Side-chain chemistry at a transposase interface

How does a small protein grip a surface that is partly oily and partly charged? The target, a transposase or possibly one domain of it, offers a mostly helical site where nonpolar side chains lie among amides, acids and arginines. The binder is a helical miniprotein of 81 residues.

Target sequence: MTLSVLKKDVQKKQILDEFLQHCEKKQIEAIQKNDPLLLCTWIKEARLARRELIALYREKEKHNNQLEQERKSILGIVEHLRSRGINASVVERAHCNTLSGSVS

Starting binder: QAEKLIAALAPEMRKASKKERKEFIRDLKIFALILIKKKEPSYESVIETLKEIIAYPEKLAKEIDGDGEEEEISLESLLSQ

Every structure and every shift in binding here comes from computation, not measurement. Each variant changes the best binder so far, called the current lead, and is compared with it.

Problem: We can afford only variants that improve binding. Does F24M/F31Y qualify?

Solution: It doesn't; predicted binding falls sharply. In the binder's second helix, F24 rests against target C40 and I43, and F31 against target Q27, I28 and I43. With a flexible methionine and an added hydroxyl in their places, the variant has no reliably modelled position on the target, and we cannot divide the blame between the changes.

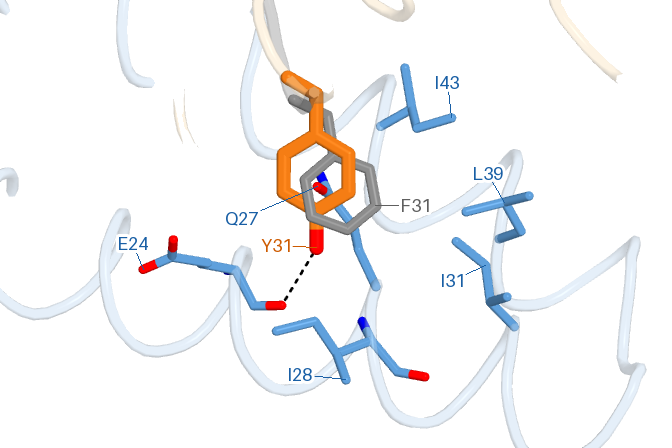
F31Y, with the old side chain in gray, the new one in orange, and target residues including Q27, I28 and I43 in blue. Dashes in these pictures mark polar contacts in a single prediction; only those that persist from model to model count as bonds in the text.

Problem: Does F31L reduce the binder's affinity?

Solution: No, predicted affinity seems steady, and the current lead stays. Leucine keeps the contact with target Q27 but gives up I28 and I43, suggesting that the aromatic ring is dispensable.

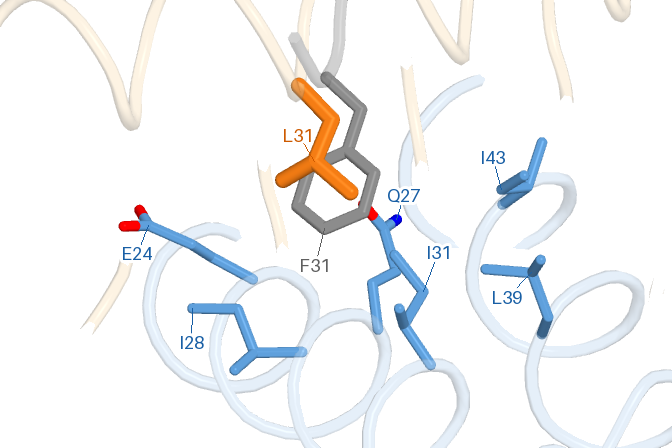
F31L beside target Q27, I28 and I43.

Problem: Does A8V weaken binding?

Solution: No, modelled binding looks unaffected. Alanine and valine both touch target P36 from the binder's first helix. The extra bulk reaches no new partner and is not kept.

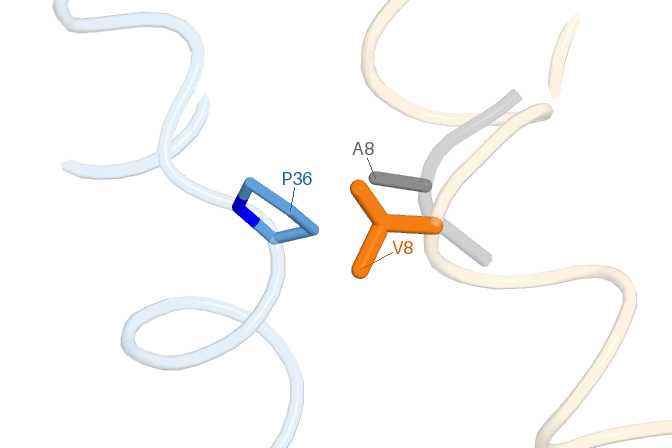
A8V beside target P36.

Problem: Suppose V46S is introduced. What happens to binding?

Solution: It is expected to weaken greatly. V46, in the binder's third helix, nestles against target I31 and Q32, whereas the serine variant finds no dependable bound arrangement. A small polar group is probably poor cover for the oily isoleucine.

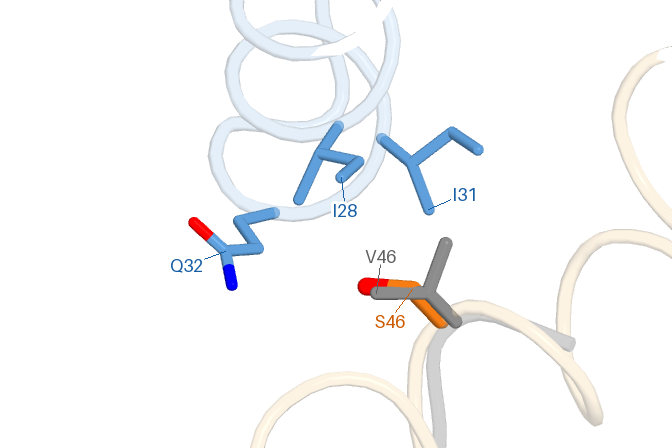
V46S with target I28, I31 and Q32.

Problem: Is I34S tolerated without loss of affinity?

Solution: Yes, and predicted affinity even improves. Isoleucine in the binder's second helix only grazes target E24, while serine forms a hydrogen bond to it. A hydroxyl plausibly suits that carboxylate better than a hydrocarbon does, even though binder K38 stops lying against it. I34S joins the current lead.

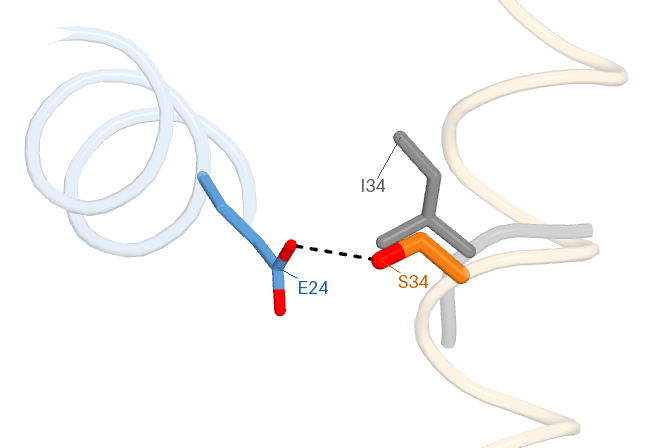
I34S beside target E24.

Problem: How does T49G change affinity?

Solution: The prediction is a large drop. Threonine in the binder's third helix leans on target I31, and glycine makes no lasting contact. Lost packing and glycine's tendency to loosen helices may both matter, and a contact gained between binder F31 and target I43 does not compensate.

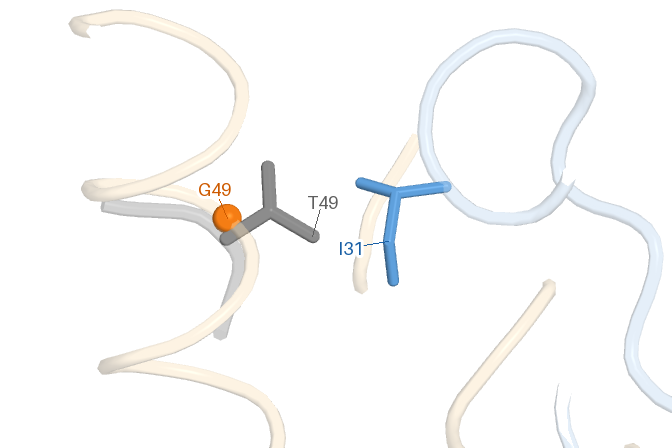
T49G beside target I31.

Problem: If only improvements are worth paying for, does F24Y qualify?

Solution: It doesn't; computed binding goes down. Tyrosine still meets target I43 but loses C40, while binder F31 picks up target I31. The added hydroxyl probably fits poorly against this nonpolar patch.

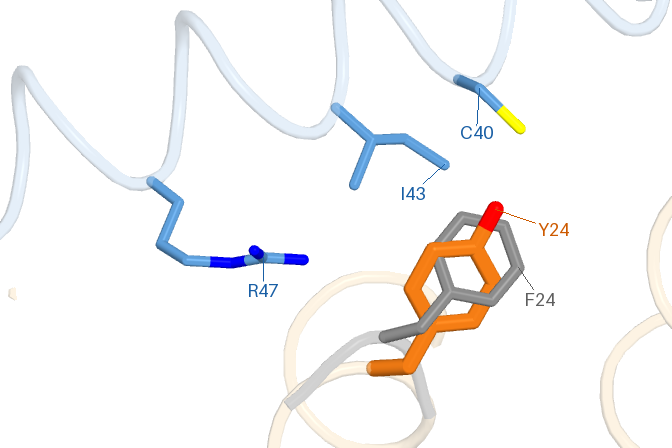
F24Y with target C40, I43 and R47.

Problem: Does K4R/F31L reduce affinity?

Solution: No, it seems steady in the prediction. In the binder's first helix, lysine lies against target N34, which arginine only brushes. Leucine at binder position 31 keeps target E24 and Q27 but loses I28, and binder L35 slips off target E24. Together these losses appear cheap, though neither change is kept.

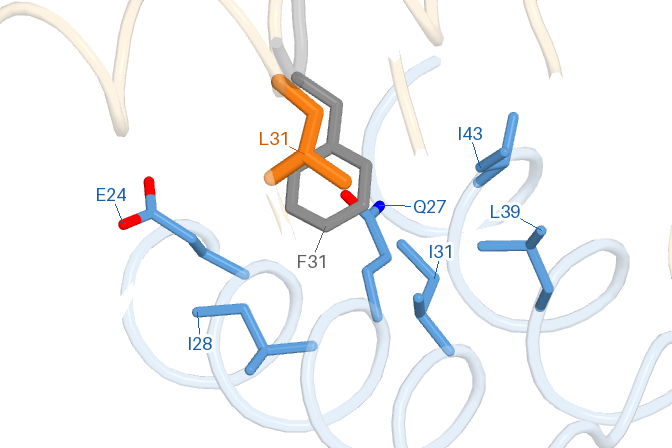
F31L with target E24, Q27 and I28.

Problem: Does F24D/L28V weaken binding?

Solution: Yes, predicted binding weakens greatly, and no trustworthy complex emerges. Aspartate puts a charge where the ring covered target C40 and I43, and valine shortens a second-helix leucine that just reaches target I43. The cost of burying a charge is a plausible cause, but neither change is tested alone.

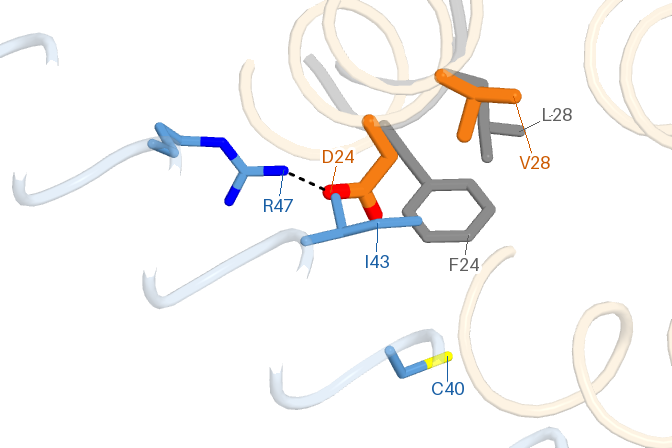
F24D/L28V with target C40, I43 and R47.

Problem: Suppose we introduce E23R/F31T. What becomes of binding?

Solution: Little change is predicted, and the current lead stands. E23, in the binder's second helix, forms salt bridges with target R47 and R51; arginine still touches R47 but brings positive charge near both. Threonine trades the ring's packing on target E24, Q27 and I28 for a hydrogen bond to Q27. That bond, with new contacts from binder L5 to target I31 and binder V46 to target I28, may offset the repulsion, or the salt bridges may simply be worth little.

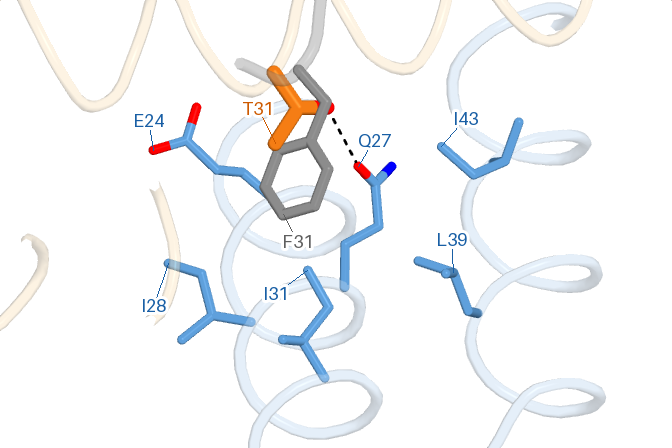
F31T with target E24, Q27 and I28.

Problem: Is K4E tolerated without loss of affinity?

Solution: Yes, with computed affinity about the same. Packing against target N34 gives way to a hydrogen bond with it. This neutral loop residue apparently accepts a neighbor of either charge, and the current lead keeps K4.

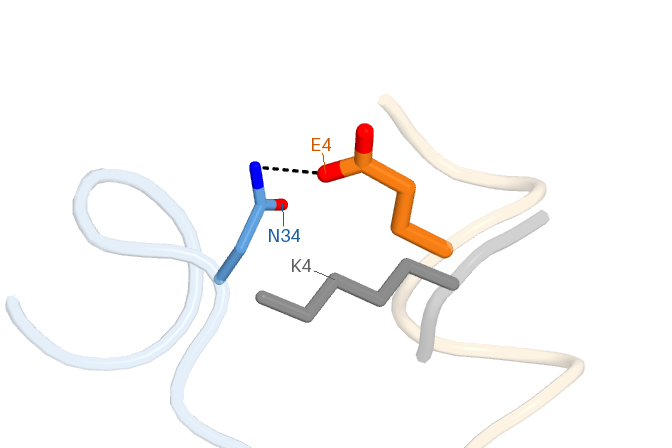
K4E beside target N34.

Problem: How does A8Y/K38E change affinity?

Solution: It is predicted to raise it. Tyrosine keeps alanine's contact with target P36 and extends to L37, which valine does not reach. In the binder's second helix, K38E replaces a salt bridge to target E24 with a close pairing of negative charges. The wider nonpolar contact may outweigh that repulsion, although the changes are not tested separately. Both enter the current lead.

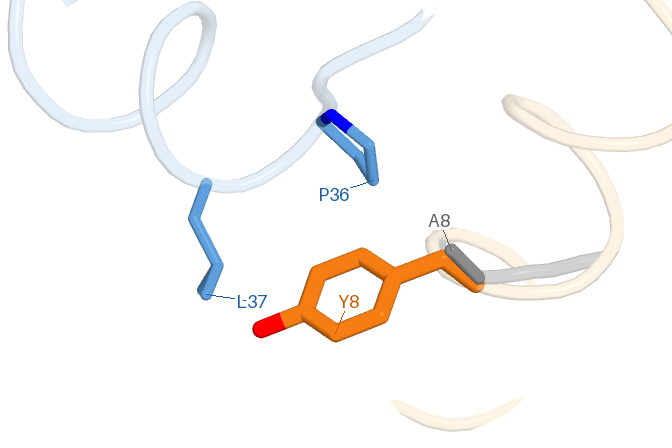
A8Y with target P36 and L37.

Problem: On a budget reserved for improvements, does P57L qualify?

Solution: It qualifies; predicted binding goes up, and the change is carried forward. Neither residue holds a contact with the target, so direct interactions do not explain the gain. Proline disrupts helical hydrogen bonding, and replacing it may steady the binder's third helix. Elsewhere, binder L5 gains contact with target I31.

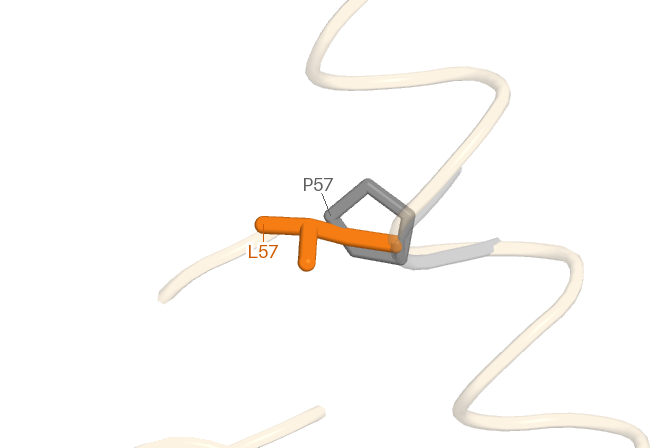
P57L, with no target residue near enough to be drawn.

Problem: Does L50K reduce affinity?

Solution: Yes, modelled affinity falls steeply. Like leucine, lysine touches target I31 from the binder's third helix. It even adds a hydrogen bond to target Q27, while binder V46 gains target I28. The contacts alone do not explain the loss; perhaps stripping water from a charge in these oily surroundings costs more than they repay.

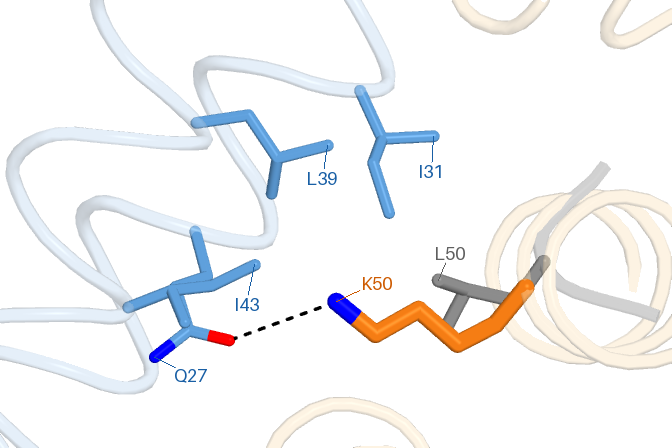
L50K with target Q27, I31, L39 and I43.

Problem: Does Y8F weaken binding?

Solution: No, predicted binding looks unaffected. Both rings cover target P36 and L37, so the hydroxyl appears unnecessary. The current lead retains tyrosine.

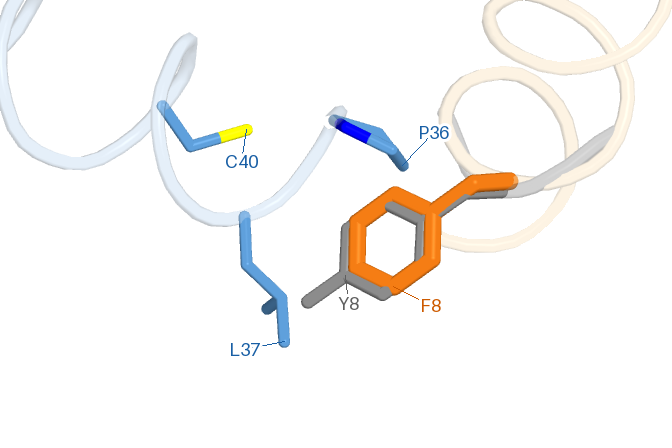
Y8F with target P36, L37 and C40.

Problem: Suppose the binder receives L28R/F31T. What happens to its binding?

Solution: It is expected to become much weaker. The binder shifts on the target. Where L28 touched target I43, arginine forms a salt bridge with target E24 and a hydrogen bond with Q27. Threonine loses the ring's contact with target Q27, keeps I28 and hydrogen bonds to E24. Binder F24 leaves target C40, and binder E23 loses contacts with target R47 and R51, although binder K4 and E20 find new partners. Since F31T is tolerated in an earlier pairing, arginine is the likelier culprit, but no variant isolates it.

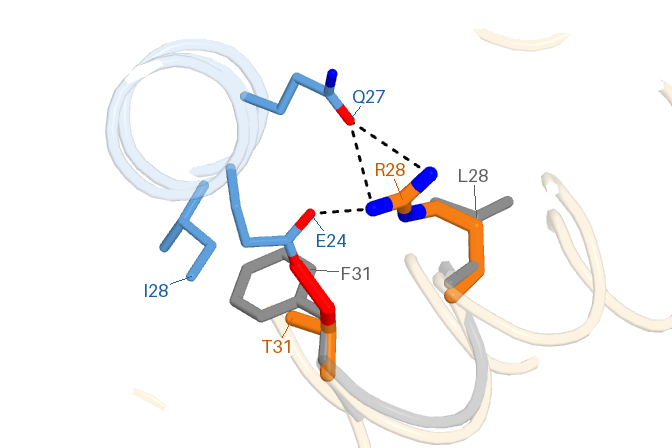
L28R/F31T with target E24, Q27 and I28, the old binder overlaid on the new pose.

The best design overall carries A8Y/I34S/K38E/P57L. It is predicted to bind far better than the start, and its interface is modelled with confidence.

Final binder: QAEKLIAYLAPEMRKASKKERKEFIRDLKIFALSLIKEKEPSYESVIETLKEIIAYLEKLAKEIDGDGEEEEISLESLLSQ

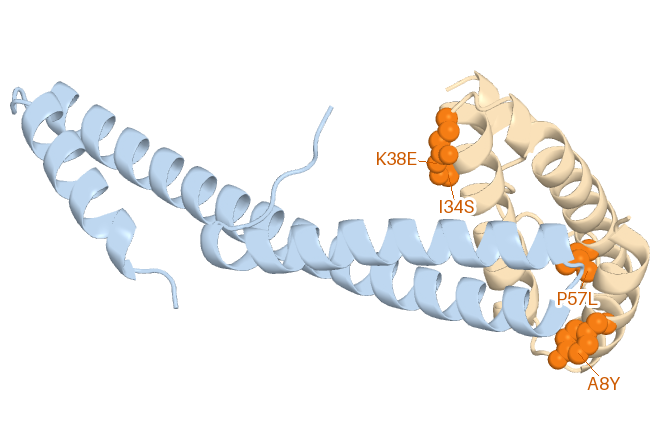
The whole final complex, with the target pale blue, the binder pale orange and the side chains that differ from the start as orange spheres.

What, then, does this target want? The predictions favor a well-covered nonpolar center. Binder V46, T49 and L50 gather around target I31 and appear to need uncharged side chains with enough carbon to pack. Phenylalanine is preferred at binder position 24, over target C40 and I43, with binder L28 alongside. Either tyrosine or phenylalanine at binder position 8 spans target P36 and L37.

Around that center, the predictions favor a small hydrogen bond donor at binder position 34, facing target E24, and leucine over proline at binder position 57. Binder E20, E23 and D27 pair with the target's arginines, though these variants do not establish the value of those salt bridges. Binder positions 4 and 31 allow some variety. What the predictions discourage is shrinking the central side chains or adding polarity or charge among them, even when a new hydrogen bond comes with the change.